# Nanobody edits against coiled-coil-helix-coiled-coil-helix domain-containing protein 7

Target sequence: MSRNVQRLRDHDTNPCLAETDASRQCMDDNNYRKDMCASYFLKYKNCRKFWHAIMIQRRRDDVKPNMPTADERENILKSIGGTPY

Starting nanobody, numbered sequentially along the chain: QVQLVESGGGLVQAGDSLRLSCAASGRSDLIYPAGWFRQALGKEREFVAVIDLIFDDTYYTDSVKGRFTISRDNAKNTVYLQMNSLKPEDTAVYYCARSTNYNKDKWYLPEVYDYWGQGTQVTVSS

Modelled complex:
Amino acid sequence: MSRNVQRLRDHDTNPCLAETDASRQCMDDNNYRKDMCASYFLKYKNCRKFWHAIMIQRRRDDVKPNMPTADERENILKSIGGTPY
Amino acid sequence: QVQLVESGGGLVQAGDSLRLSCAASGRSDLIYPAGWFRQALGKEREFVAVIDLIFDDTYYTDSVKGRFTISRDNAKNTVYLQMNSLKPEDTAVYYCARSTNYNKDKWYLPEVYDYWGQGTQVTVSS
Repeated sequence: MSRNVQRLRDHDTNPCLAETDASRQCMDDNNYRKDMCASYFLKYKNCRKFWHAIMIQRRRDDVKPNMPTADERENILKSIGGTPY
Repeated sequence: QVQLVESGGGLVQAGDSLRLSCAASGRSDLIYPAGWFRQALGKEREFVAVIDLIFDDTYYTDSVKGRFTISRDNAKNTVYLQMNSLKPEDTAVYYCARSTNYNKDKWYLPEVYDYWGQGTQVTVSS
């Protein structure tokens, strides 16, 4: 198996992997019509906005890694009462 | 540790406007809503307004809708409450607050807020 395939699917480095896959699947299912997948794009955009805000705050606070790992992200989502996107 | 400092309170006449500011300083991990509460003499602290600092969604208690606007300035780490068409009933100590609780259905409850300012007095004379 190629290391590039594992890296692209690495849950620790891609906080929005599921949202990416869902958006891609929607486009594949709808003959690449963007208007049919607007809600998936919005969810992906909000996922990116949320985790980017967290990463910037962690960088400001000198917390490493700046992008939380998959386990850290799960704990963050639990502490705030669920997924905000 | 977050420190919150309100400013902009004062004595005004009915119909006037005031703008309250809440400056945040210190280390601020995961503090998502910024809220304003108020407490009139002899009453319990009540919800006024809240803003989601990530997505900019805003919510207001019914008695201030259309008159008050909550906003923020990211560069200054400051949240504002613009209060227009003030009434004597708006007289209270106004408090800003921050929380790590992202359950929007509970943001009207003072007990979900972890950090509070000292309060600023707003007095509206008739």

All structures and binding effects here are computed predictions, and experiments could show something different.

## D29T and F55V

The starting nanobody is the first template. Its D29 in CDR1 lies near the like-charged target D61, and its F55 in CDR2 packs against target N46, K49 and F50. Taken together, D29T and F55V appear to disfavor predicted binding. The variant cannot be placed reliably on the target. Losing the large ring may outweigh any relief of repulsion, but the edits are not separated.

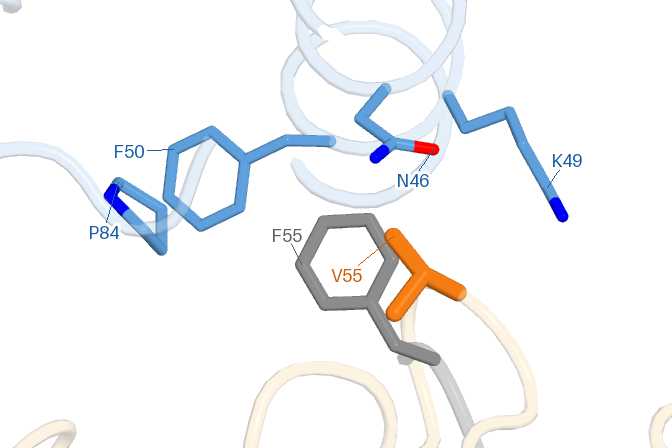
Binder F55V near target N46, K49, F50 and P84, with the old side chain gray, the new one orange and target residues blue. Dashes in these pictures mark polar contacts in a single prediction; the description keeps to bonds found in a majority of the models.

## G26K, Y32T and N103L

Consider G26K and Y32T in CDR1, with N103L in CDR3. G26 has no stable contact, Y32 rests on target I54, and N103 grazes target I80. Relative to the template, predicted affinity is greatly lowered. No dependable pose emerges. Removing the Y32 ring is a plausible cause, though any of the edits could contribute.

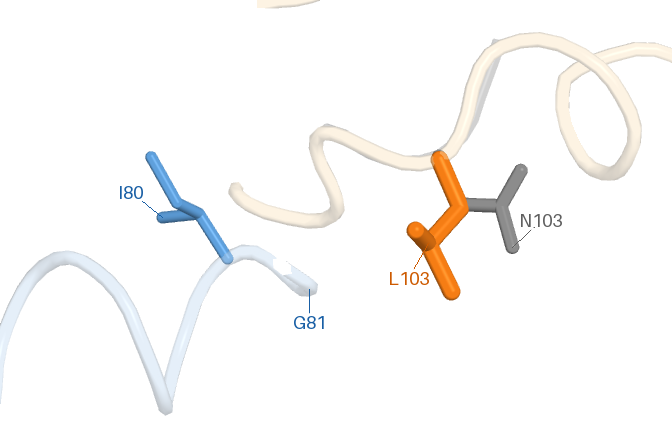
Binder N103L beside target I80 and G81.

## Y102K

Y102 in CDR3 packs against target I80 and P84 and forms a backbone-to-backbone hydrogen bond with I80. Y102K gives a large predicted affinity loss. The binding mode becomes uncertain, probably because a flexible, charged lysine is a poor substitute for a flat ring on this nonpolar surface.

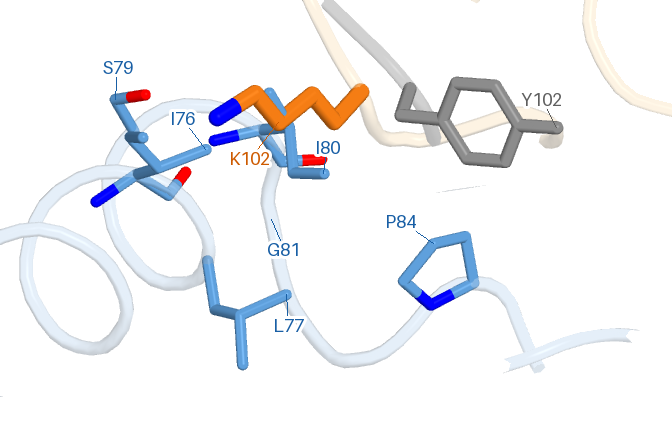
Binder Y102K with surrounding target residues, including I76, I80 and P84.

## R27Y, D29Y and T58I

In CDR1, R27 packs against and forms a salt bridge with target D61, while D29 puts a negative charge near it. T58 in CDR2 has no stable contact. With R27Y, D29Y and T58I, the variant is predicted to bind tighter and becomes the template. Y27 still packs on D61, without the salt bridge, and neither Y29 nor I58 makes a lasting contact. Relief of the D29 repulsion may help, but no single edit can be credited.

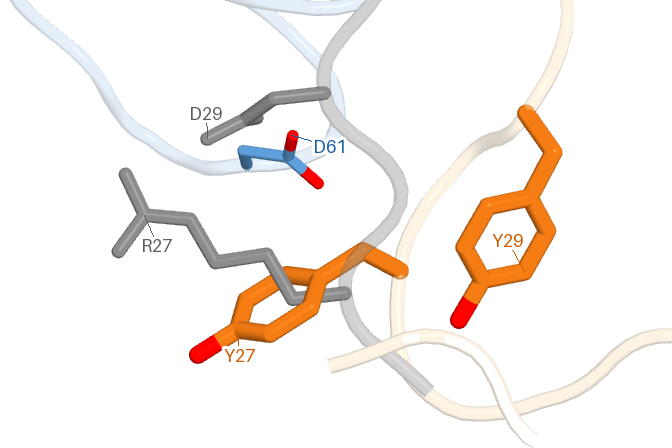
Binder R27Y and D29Y near target D61.

## V112K

V112 in CDR3 makes no consistent contact with the target. Predicted affinity for V112K is severely compromised. The variant has no reliable pose, which the contacts do not explain. An indirect effect on the shape of CDR3 is possible.

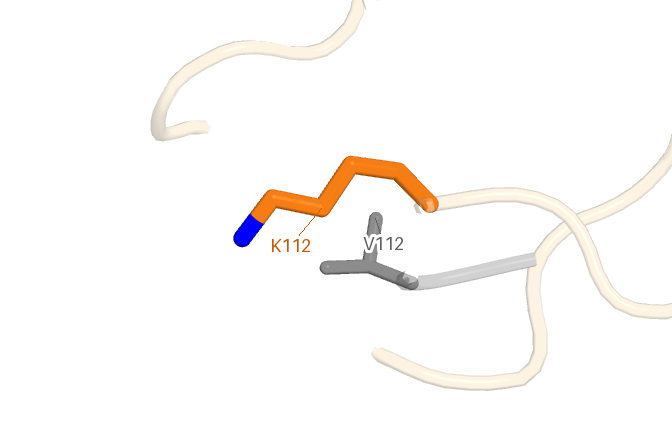
Binder V112K, with no target residue close enough to draw.

## Y102N

Y102N puts a small amide in place of the CDR3 ring that lies against target I80 and P84. The model estimates that this edit greatly diminishes binding. The nanobody again lacks a dependable placement. Asparagine is neutral, so the result suggests that lost nonpolar surface matters here even when no charge is added.

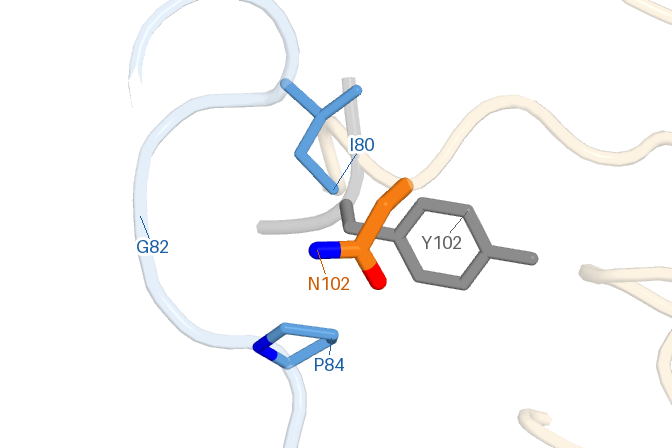
Binder Y102N near target I80, G82 and P84.

## Y27R and P33A

Y27R restores arginine where the template's tyrosine packs on target D61, and P33A replaces a CDR1 proline with no stable contact. Together, the edits appear to strongly favor predicted binding, and both are carried forward.

The pose shifts. R27 only brushes D61, and A33 has no lasting contact. Binder L30 gains packing on target I76, while binder I31 trades packing on target I54 for a backbone hydrogen bond to target Q57. Y102 loses its backbone hydrogen bond to I80. Removing proline's backbone constraint may let CDR1 settle differently, although P33A is not tested alone.

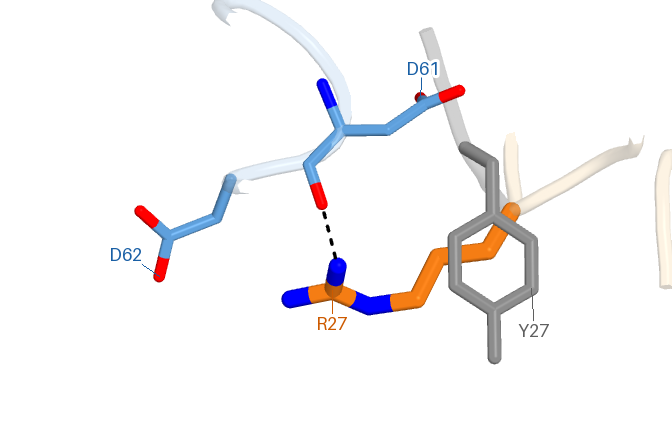
Binder Y27R near target D61 and D62.

## Y32R

Consider Y32R, at a CDR1 position that now packs on target F50 and I80. Relative to the template, computed affinity is lowered. R32 only grazes target P84, and L30 loses its packing on I76, although Y102 gains contact with F50. A charged side chain probably cannot replace the ring between these hydrophobic residues.

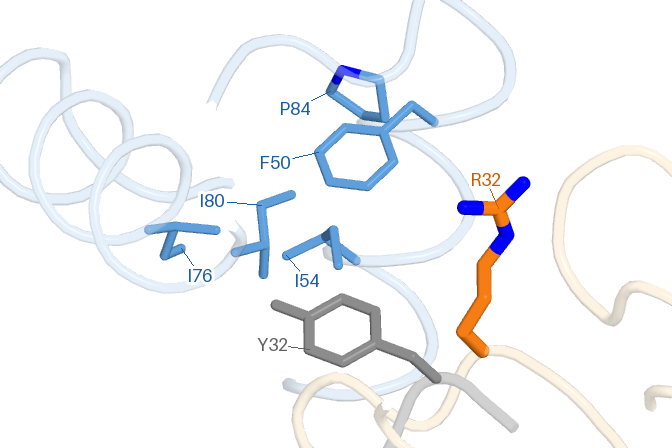
Binder Y32R among target F50, I54, I76, I80 and P84.

## Y29T

Y29 in CDR1 makes only glancing contact with target Q57. Y29T gives approximate parity in predicted affinity, and the template keeps tyrosine. T29 touches Q57 just as lightly, suggesting that the ring contributes little in this pose.

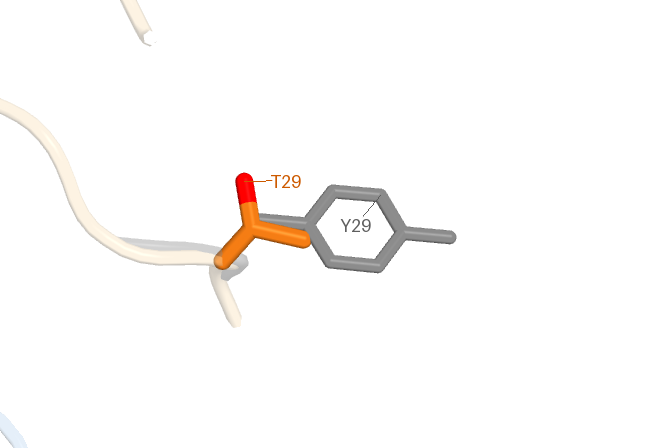
Binder Y29T, with no target residue near enough to show.

## L30E and Y32D

In CDR1, L30 packs on target I54 and I76, and Y32 on target F50 and I80. With L30E and Y32D, the variant is predicted to bind far more weakly than the template. It cannot be positioned with confidence. Burying carboxylates against a hydrophobic patch is likely to be costly, though each edit's share is unknown.

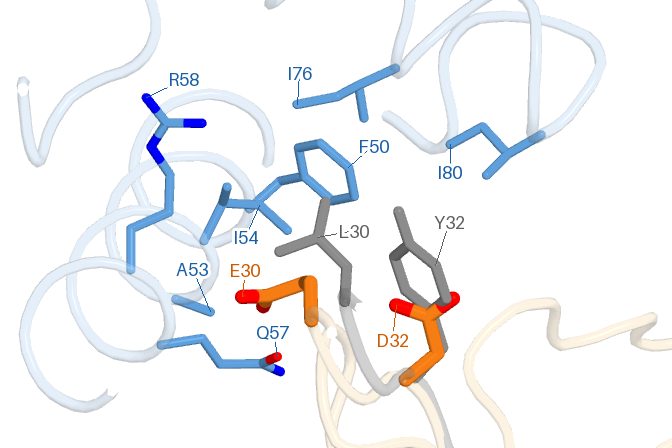
Binder L30E and Y32D with target residues including F50, I54, I76 and I80.

## R27I

R27 in CDR1 is only in light contact with target D61. Predicted affinity for R27I is compromised. I27 also skims D61, and framework N74 gains a hydrogen bond to target R60, so the contacts do not account for the loss. Arginine may offer some longer-range attraction to the acidic D61 and D62, although the earlier gain with Y27 shows that the charge is not always required.

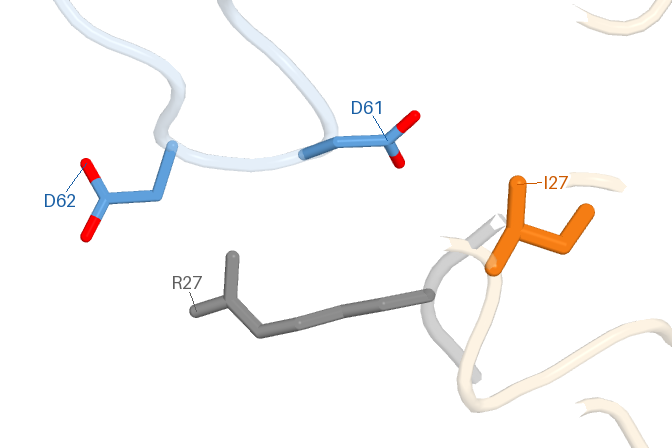
Binder R27I near target D61 and D62.

## F55L

F55L replaces the CDR2 ring that spans target N46, K49 and F50 with a smaller aliphatic side chain. The model estimates that binding is sharply diminished. L55 packs on K49 and makes a backbone hydrogen bond to it, but no longer reaches N46 or F50. Hydrophobicity alone seems insufficient, and the breadth of the ring probably matters.

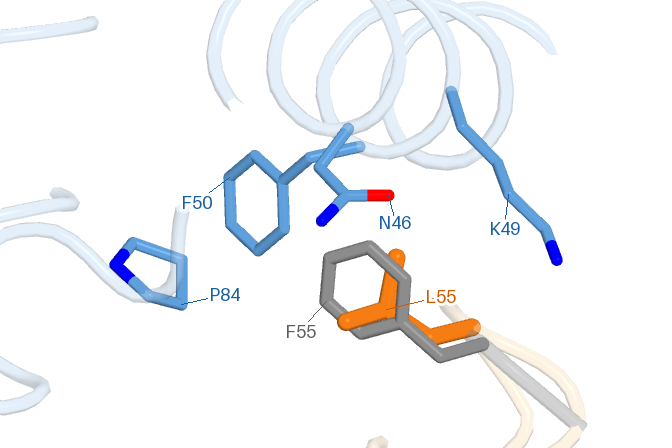
Binder F55L beside target N46, K49, F50 and P84.

## Y32F, L109N and D114A

Y32 in CDR1 lies against target F50 and I80, whereas L109 and D114 in CDR3 have no stable contacts. Taken together, Y32F, L109N and D114A appear roughly neutral for predicted binding, and the template is unchanged. F32 keeps the same packing, while N109 and A114 stay out of steady contact. The hydroxyl at position 32 seems dispensable, unless the edits offset one another.

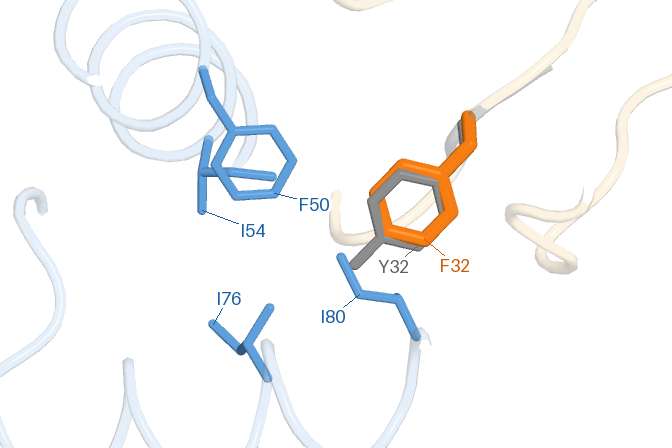
Binder Y32F among target F50, I54, I76 and I80.

## F55D

Consider F55D, which puts a carboxylate where the CDR2 ring meets target N46, K49 and F50. Relative to the template, predicted affinity is much lower. No reliable pose is found. Any attraction to K49 apparently fails to make up for the lost aromatic packing.

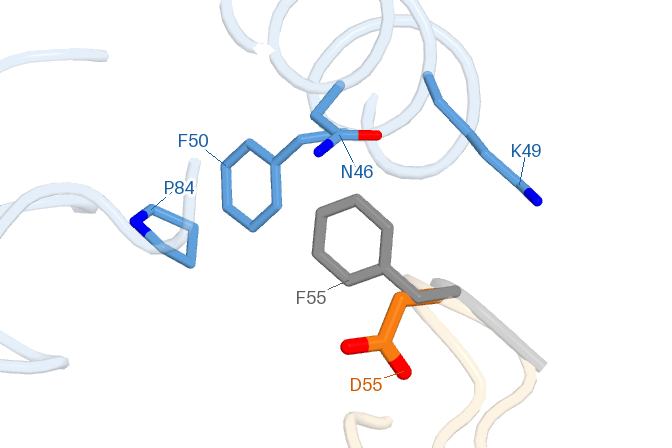
Binder F55D near target N46, K49, F50 and P84.

## S28T

S28 in CDR1 only brushes target D61. S28T gives a predicted affinity gain and enters the template. T28 packs on target Q57, and its backbone forms hydrogen bonds with Q57 and D61. Its side chain also hydrogen-bonds to D61 and to the Q57 backbone. Threonine keeps the hydroxyl and adds a methyl branch, which may both supply packing and hold the loop in a suitable orientation.

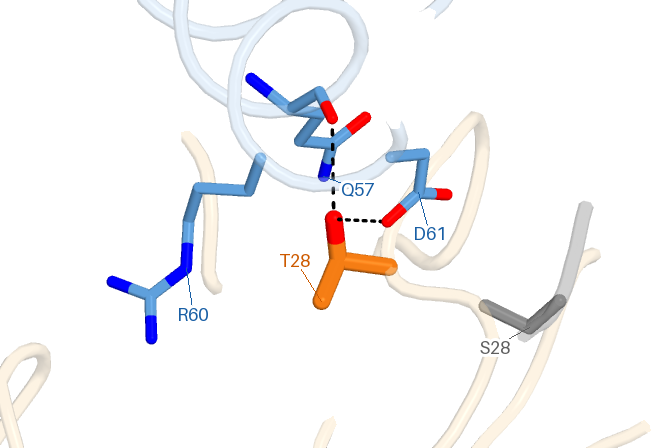
Binder S28T beside target Q57, R60 and D61.

## Y102V

Y102 in CDR3 still packs on both target I80 and P84. The Y102V variant is predicted to bind much more weakly than the template. V102 keeps I80 but loses P84, while T28 gains packing on target R60. Together with the lysine and asparagine results, this suggests a need for a large ring that covers both I80 and P84.

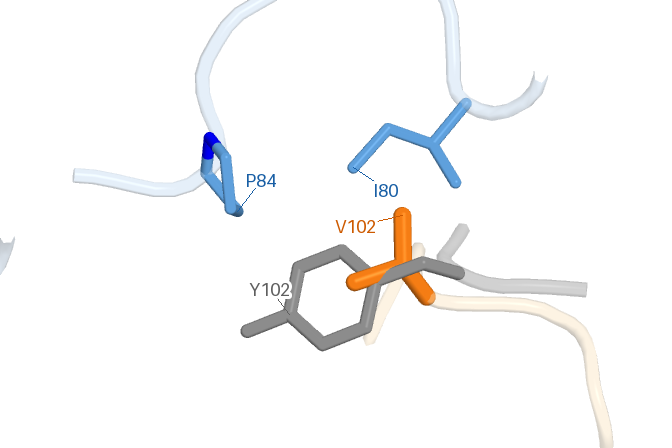
Binder Y102V near target I80 and P84.

## I31S and F55H

I31 in CDR1 forms a backbone hydrogen bond to target Q57, and F55 in CDR2 packs on target N46, K49 and F50. Predicted affinity for I31S with F55H is heavily compromised. The pose becomes uncertain. A smaller, more polar ring at position 55 would fit the other losses there, but I31S may also disturb CDR1.

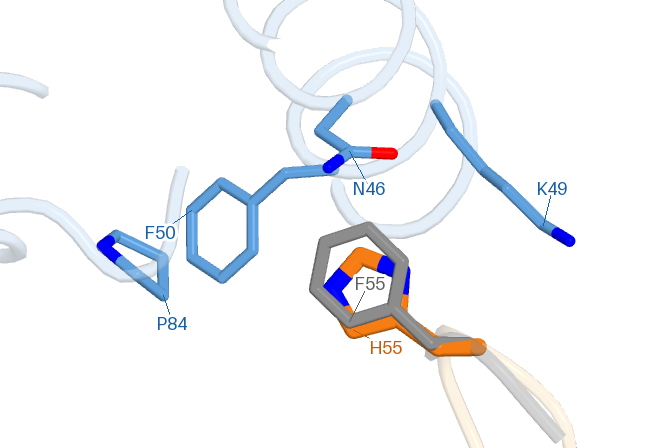
Binder F55H beside target N46, K49, F50 and P84.

## Final design and target preferences

The best design carries S28T, D29Y, P33A and T58I, with position 27 returned to arginine. It is predicted to bind far better than the starting nanobody, and its interface is modelled with confidence.

Final sequence: QVQLVESGGGLVQAGDSLRLSCAASGRTYLIYAAGWFRQALGKEREFVAVIDLIFDDIYYTDSVKGRFTISRDNAKNTVYLQMNSLKPEDTAVYYCARSTNYNKDKWYLPEVYDYWGQGTQVTVSS

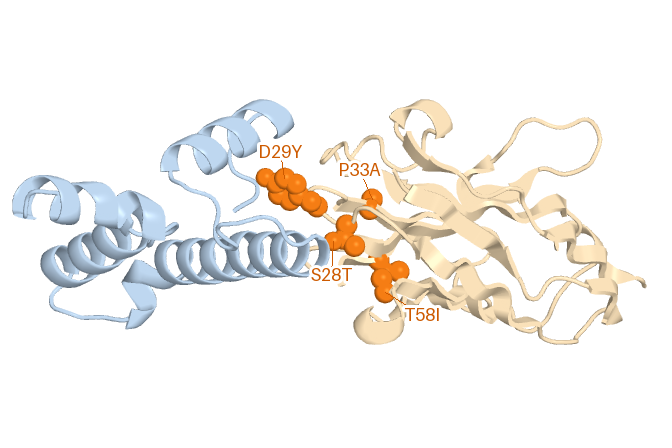
The final complex, with the target pale blue, the binder pale orange and side chains that differ from the start as orange spheres.

The predictions favor large aromatic side chains on the target's nonpolar surface. Binder F55 covers target N46, K49 and F50, Y102 covers I80 and P84, and Y32 lies against F50 and I80, where phenylalanine also seems tolerated. Aliphatic residues complete the patch, with binder L30 on target I76 and binder I54 on target F50 and A53.

Around target Q57 and D61, the predictions favor hydrogen bonds from CDR1, supplied by T28 and the backbone of residues 29 to 31. Binder N74 adds a backbone hydrogen bond to target R60. In the final model, Y29 also packs on target I54 and R58 and hydrogen-bonds to R58, although threonine does about as well there in an earlier template. Arginine is preferred to isoleucine at position 27, and the largest gain pairs that arginine with alanine at position 33.

The predictions disfavor smaller or charged replacements at binder positions 55 and 102, charges at the hydrophobic contacts of positions 30 and 32, and lysine at position 112, despite its distance from the target. An acidic residue at position 29, near target D61, may also be worth avoiding.